# Mutating a nanobody against the RsbW helices

A phenylalanine stands out in the helical site considered here, among smaller nonpolar residues and beside an acidic patch. The target is the serine-protein kinase RsbW from Actinomycetota, and the binder is a nanobody. All structures and binding outcomes are computed predictions, not measurements.

Target: MTEETAAPSPGATDVRDAVTVRMPADSAYLSVLRTATAGLAARLDFTLDEIEDLRIGVDEACAMLLTQALPGTDLTTDFELTGDGMRISVSVLTADGRLPARDTFAWTVLSALAGEVDADAGPDDRVSIVLHKRRGVAETA

Starting nanobody: QVQLVETGGGLVQPGGSLRLSCTASGFTVLTKPMTWYRQAPGKQRELVAVIFRYDKEINYTDSVRGRFTISRDNTKNMVYLQMNSLKPEDTAVYYCNVLRGDSWGQGTQVTVSS

Predicted complex (target, then binder):
Amino acid sequence: MTEETAAPSPGATDVRDAVTVRMPADSAYLSVLRTATAGLAARLDFTLDEIEDLRIGVDEACAMLLTQALPGTDLTTDFELTGDGMRISVSVLTADGRLPARDTFAWTVLSALAGEVDADAGPDDRVSIVLHKRRGVAETA
Amino acid sequence: QVQLVETGGGLVQPGGSLRLSCTASGFTVLTKPMTWYRQAPGKQRELVAVIFRYDKEINYTDSVRGRFTISRDNTKNMVYLQMNSLKPEDTAVYYCNVLRGDSWGQGTQVTVSS
Repeated sequence: MTEETAAPSPGATDVRDAVTVRMPADSAYLSVLRTATAGLAARLDFTLDEIEDLRIGVDEACAMLLTQALPGTDLTTDFELTGDGMRISVSVLTADGRLPARDTFAWTVLSALAGEVDADAGPDDRVSIVLHKRRGVAETA
Repeated sequence: QVQLVETGGGLVQPGGSLRLSCTASGFTVLTKPMTWYRQAPGKQRELVAVIFRYDKEINYTDSVRGRFTISRDNTKNMVYLQMNSLKPEDTAVYYCNVLRGDSWGQGTQVTVSS
């Protein structure tokens, strides 16, 4: 808490609608993410089918990252709630910062579930998968 | 509880066909992305085919595209894999599951050999 305590940006009282879940990088904790994903997606009026796709997409992204995660470290998931959807970033610390391969069947499946999918490497060999699911046509209830 | 029972495997000559069946209980296959995986001796299990909920999308790994067809029968809560033009490299134990599912059946052995 000490080094990362920063004052909120001016004028950002309701601009950053975001939730972060930090948990051990271990598949035993994935149920926490399933619950958070479903709950947040429901608040954004995603259909039941879209919620299911997003839950499975988050599971798939986590599974891909857990294969490279350093033992004893955390998996961090950032949910950003947007006007027409949700952006989800899942990240782990890795030994070498190597991105998941994008020319695999698994990546094709992930893209089919989440719509827009990307991977990124950051400081300290942190690897992220970013999902961006836009809400479908909400013409009726 | 989720259970998956695979059947339909066997010994077949190259170029032959088999139809695998998967009986699911504990959930409804129509509303889930259902998959077939296979595991050859000494190799990791690989995803072969997926059929997304309500048949909205079907995808295959490149090595089976055009030869294998995944489908389901929602009244029987079953998933199928029609395998045509079989090759020796298709030899494996085949498993069905929900995409990202944690419960596995025993699988069904497919052996393609002359």

Numbering is sequential along each chain, without an antibody scheme. Mutations are always in the nanobody, and each variant is built on and compared with the incumbent, the best design so far.

## K32->Y, E57->L and R100->E

K32 (CDR1) forms a salt bridge with target E52, E57 (CDR2) grazes target A112, and R100 (CDR3) lies against target D59 and pairs with target E60. Predicted binding is diminished by these mutations, and the starting design stays.

The variant cannot be placed reliably. Removing two positive charges and facing the target's acids with a glutamate plausibly costs attraction.

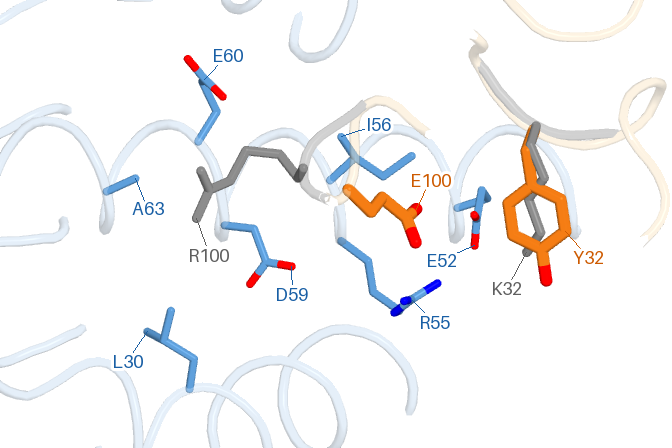
R100->E and K32->Y on the earlier pose, with old side chains gray, new ones orange and target residues, including E52, D59 and E60, blue. Throughout, dashed lines are the polar contacts of just the one model drawn; the discussion ignores those that don't recur across predictions.

## K56->S and R100->Q

K56 (CDR2) and R100 make salt bridges with target D53 and E60, respectively. The prediction for this pair is reduced binding, so neither is kept.

Again the pose is uncertain. Neutral polar side chains probably give up the charge pairs without adding much nonpolar contact.

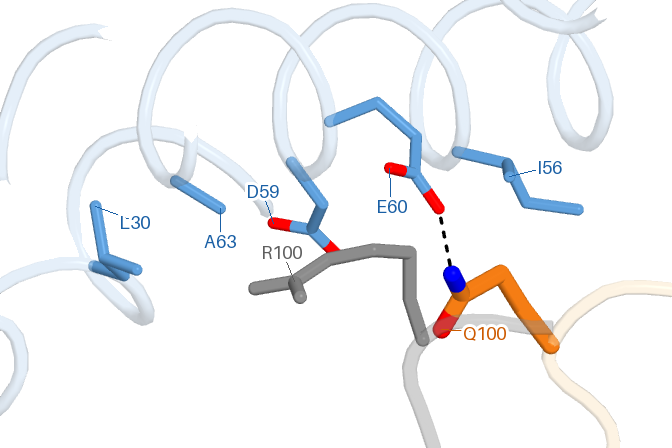
R100->Q with target I56, D59 and E60.

## E57->Y and R100->W

E57 only brushes target A112, while R100 engages target D59 and E60. The two aromatic substitutions make predicted binding far stronger, and the variant becomes the incumbent.

Y57 rests on target A112, and W100 spans target I56, E60, V109 and L110. Framework L47 gains target V109, while V50 (CDR2) leaves target F105 and K56 loses its salt bridge. Covering nonpolar surface seems to outweigh the lost charge pairs, although neither mutation is isolated.

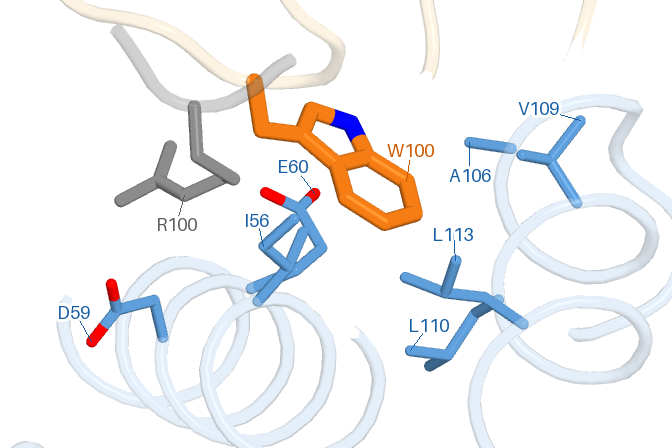
R100->W with target I56, E60, V109 and L110.

## N59->L

N59 (CDR2) sits against target F105. Grafting leucine onto the incumbent loosens its predicted grip, and the mutation is set aside.

L59 touches target F105 and V109, and V50 regains F105. However, L47 and F52 (CDR2) lose target V109, and Y57 loses target A112. In this background, leucine may displace its neighbours' contacts.

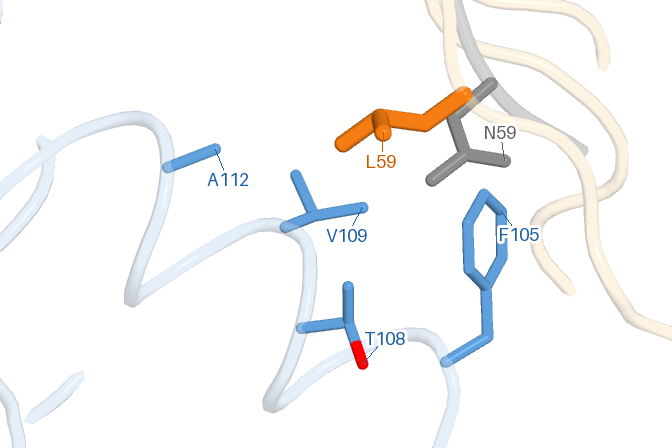
N59->L with target F105, V109 and A112.

## L99->V

L99 (CDR3) contacts target V109 and L113. What valine does to predicted binding is essentially nothing, and the incumbent stands.

The shorter side chain meets target I56 instead, while L47 gains target A106 and V50 gains target F105. These nonpolar gains and losses appear to balance.

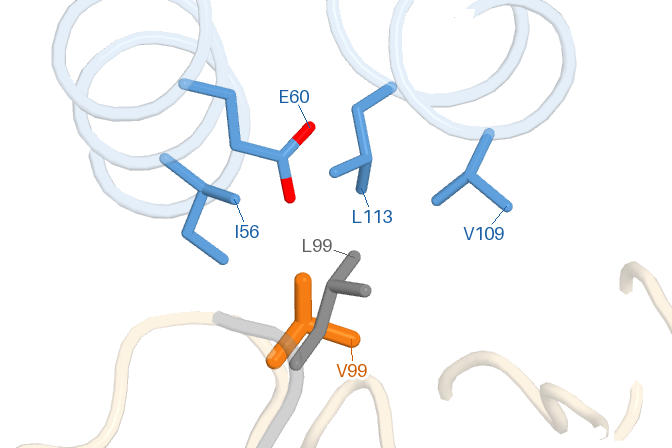
L99->V with target I56, V109 and L113.

## F52->M and N59->L

F52 covers target V109, A112 and L113, and N59 adjoins target F105. Predicted binding is greatly diminished, and both mutations are dropped.

M52 retains only target L113, while L59 reaches target F105 and V109. The loss exceeds that from N59->L alone, suggesting that flexible methionine cannot replace the broad aromatic face.

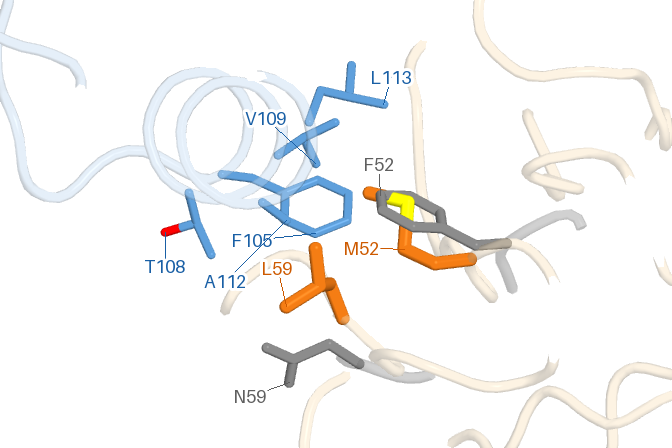
F52->M and N59->L with target F105, V109, A112 and L113.

## K32->Q and F52->I

K32 pairs with target E52, and F52 lies across target V109, A112 and L113. The prediction is sharply reduced binding, leaving the incumbent in place.

Q32 makes no lasting contact, I52 keeps only target L113, and L47 loses target V109. Either the missing charge or the smaller nonpolar footprint could be responsible.

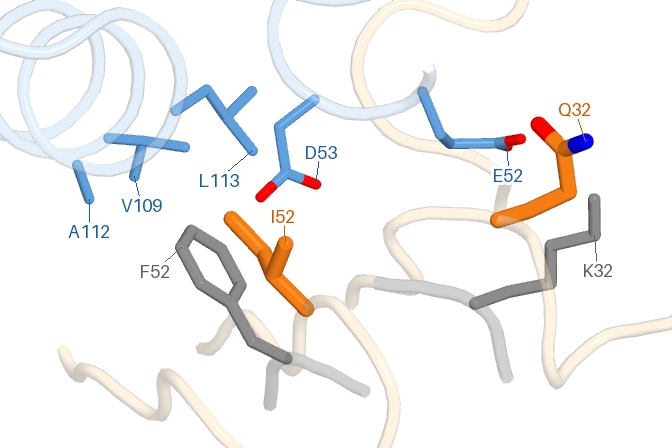
F52->I and K32->Q with target E52, V109, A112 and L113.

## V50->F and R53->K

V50 touches target V109, while R53 (CDR2) forms salt bridges with target D49, E52 and D53. These mutations make predicted binding far weaker and are discarded.

No dependable pose emerges. Phenylalanine may crowd the helix, and lysine, though positive, may not span several carboxylates as arginine's guanidinium does.

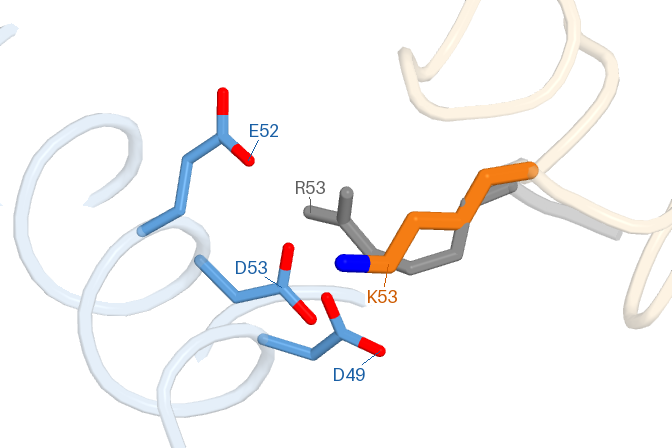
R53->K on the earlier pose, with target D49, E52 and D53.

## T31->S, K32->M and N59->L

T31 (CDR1) skims target E52, K32 pairs with it, and N59 meets target F105. Grafting all three mutations onto the incumbent greatly loosens its predicted grip, so none is retained.

S31 has no persistent contact, and M32 only brushes target E52. L59 touches target F105 and V109, while L47 loses V109. The lost salt bridge plausibly explains why this fares worse than N59->L alone.

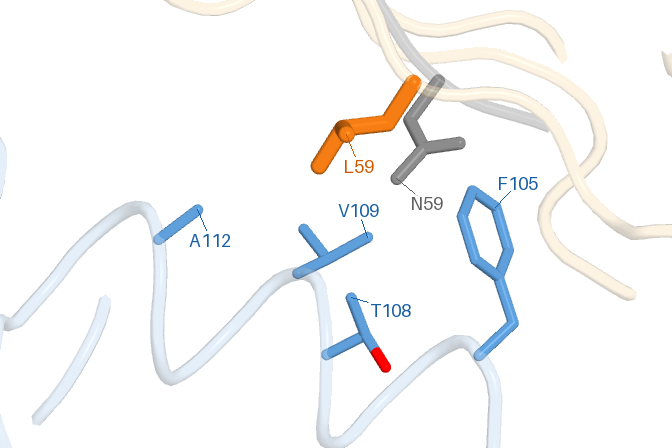
N59->L with target F105, V109 and A112.

## F52->N, L99->M and W100->M

F52 and L99 share target V109 and L113, with F52 also on target A112. W100 covers target I56, E60, V109 and L110. This variant's predicted effect is to reduce binding greatly, and the incumbent remains.

N52 merely grazes target D53 and L113. M99 meets target I56 and V109, and M100 meets target I56, D59 and E60. Removing both aromatics probably leaves the nonpolar helix face poorly covered.

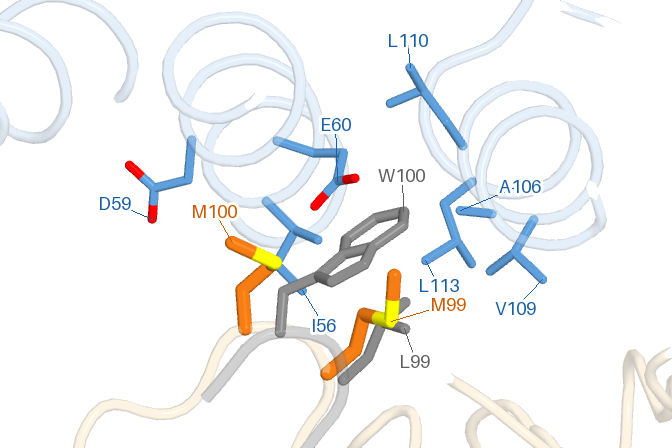
W100->M and L99->M with target I56, E60, V109 and L110.

## Y57->E, N59->L and L99->V

Y57 rests on target A112, N59 on target F105, and L99 on target V109 and L113. Predicted binding is enhanced, and all three mutations pass into the new incumbent.

E57 and V99 touch the target only lightly, and L59 stays on target F105. L47 gains target A106, V50 gains target F105, and W100 gains target L113, while P33 (CDR1) loses target I56 and F52 loses target V109. Neither N59->L nor L99->V helped alone, so smaller residues at 57 and 99 may let the surface settle in a way that accommodates L59.

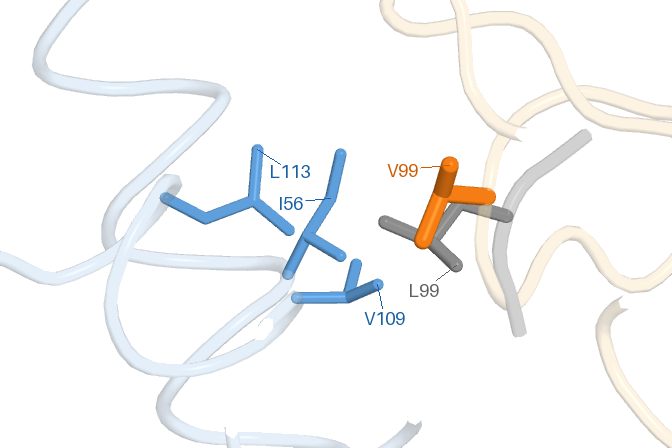
L99->V with target I56, V109 and L113.

## K32->R, V99->I and W100->Y

K32 pairs with target E52, V99 skims target I56, V109 and L113, and W100 covers those three plus target E60, A106 and L110. The prediction is much reduced binding, and the mutations are dropped.

R32 only grazes target E52. I99 contacts target I56 and V109, but Y100 keeps just target I56, E60 and L113. P33 loses target L113, V50 loses target F105, and R53 loses its bridge to target E52. Conserving charge and aromaticity seems insufficient when shape changes.

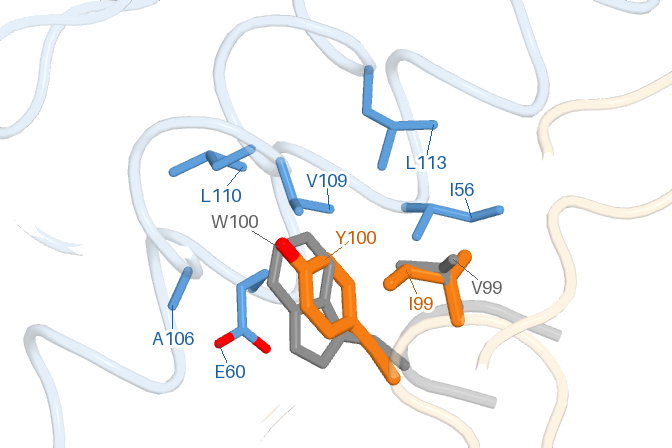
W100->Y and V99->I with target I56, A106, V109, L110 and L113.

## F52->N, R53->S and L59->I

F52 contacts target A112 and L113, and L59 contacts target F105. R53 bridges target D49, E52 and D53 and hydrogen-bonds to the D49 backbone. The mutations make predicted binding far weaker and are not kept.

The pose becomes unreliable, probably because aromatic and charged anchors disappear together. The effect of I59 cannot be separated.

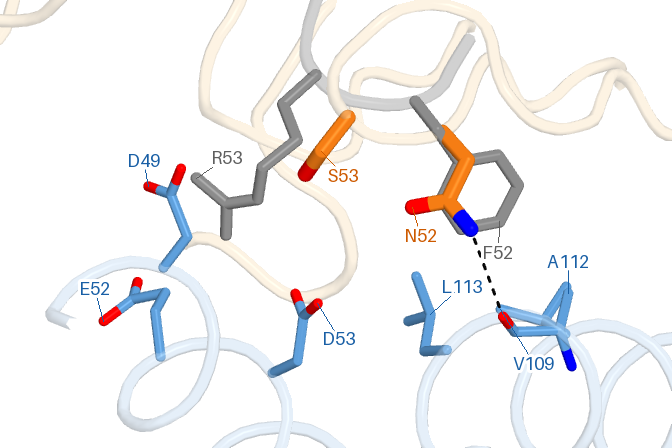
R53->S and F52->N with target D49, E52, D53, A112 and L113.

## E57->Q

E57 lightly touches target A112. Grafting glutamine onto the incumbent leaves its predicted grip about the same, so E57 stays.

Q57 makes the same glancing contact, suggesting that charge matters little here.

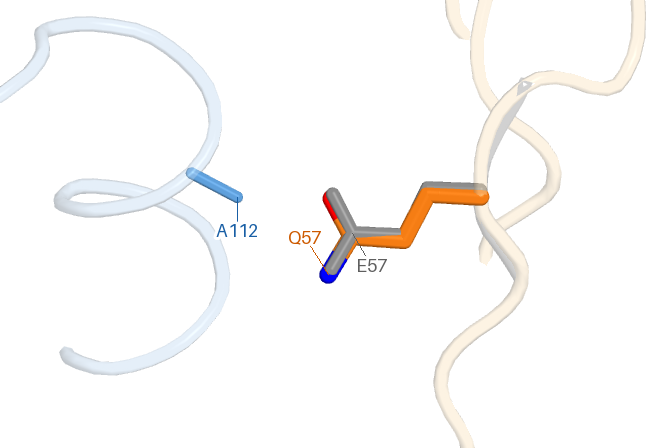
E57->Q with target A112.

## P33->N

P33 lies against target L113. The predicted effect of asparagine is to improve binding, and this variant becomes the incumbent.

N33 hydrogen-bonds to target D53, while R53 loses its bridge to target E52. The amide's ability to donate a hydrogen bond, which proline lacks, probably suits this acidic edge.

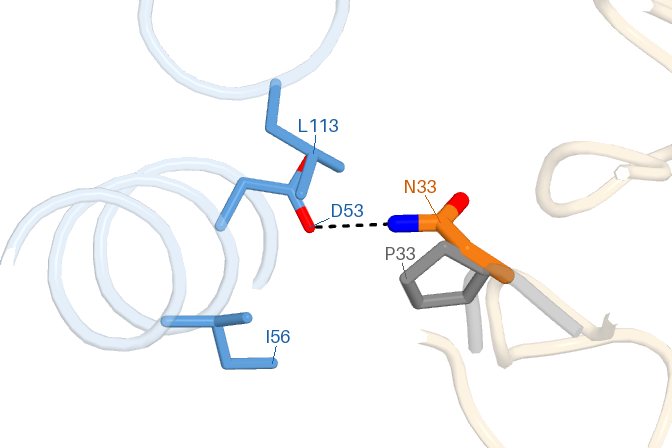
P33->N with target D53, I56 and L113.

## The resulting design

The best design carries P33->N, N59->L, L99->V and R100->W. It is predicted to bind far better than the starting nanobody, with a confidently modelled interface.

Final nanobody: QVQLVETGGGLVQPGGSLRLSCTASGFTVLTKNMTWYRQAPGKQRELVAVIFRYDKEILYTDSVRGRFTISRDNTKNMVYLQMNSLKPEDTAVYYCNVVWGDSWGQGTQVTVSS

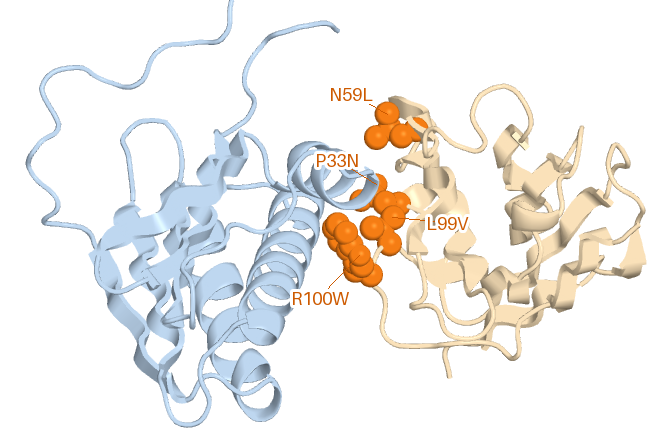
The final complex, with the target pale blue, the nanobody pale orange and side chains that differ from the start as orange spheres.

## What the predictions favor

On the nonpolar surface, the predictions favor broad aromatics: W100 across target I56, E60, A106, V109, L110 and L113, and F52 on target A112 and L113. Nanobody L47, V50, L59 and framework T61 gather around target F105, although L59 features in an improvement only alongside E57 and V99. Position 99 tolerates leucine or valine, and position 57 accepts glutamate or glutamine.

At the acidic patch, they favor K32 paired with target E52, R53 bridging target D49 and D53, and a hydrogen-bond donor, N33, facing target D53.

They disfavor replacing K32, R53, F52 or W100, even with similar side chains, and possibly adding bulk at 50 or negative charge at 100. These cautions all come from combined mutations, so individual contributions remain inferred.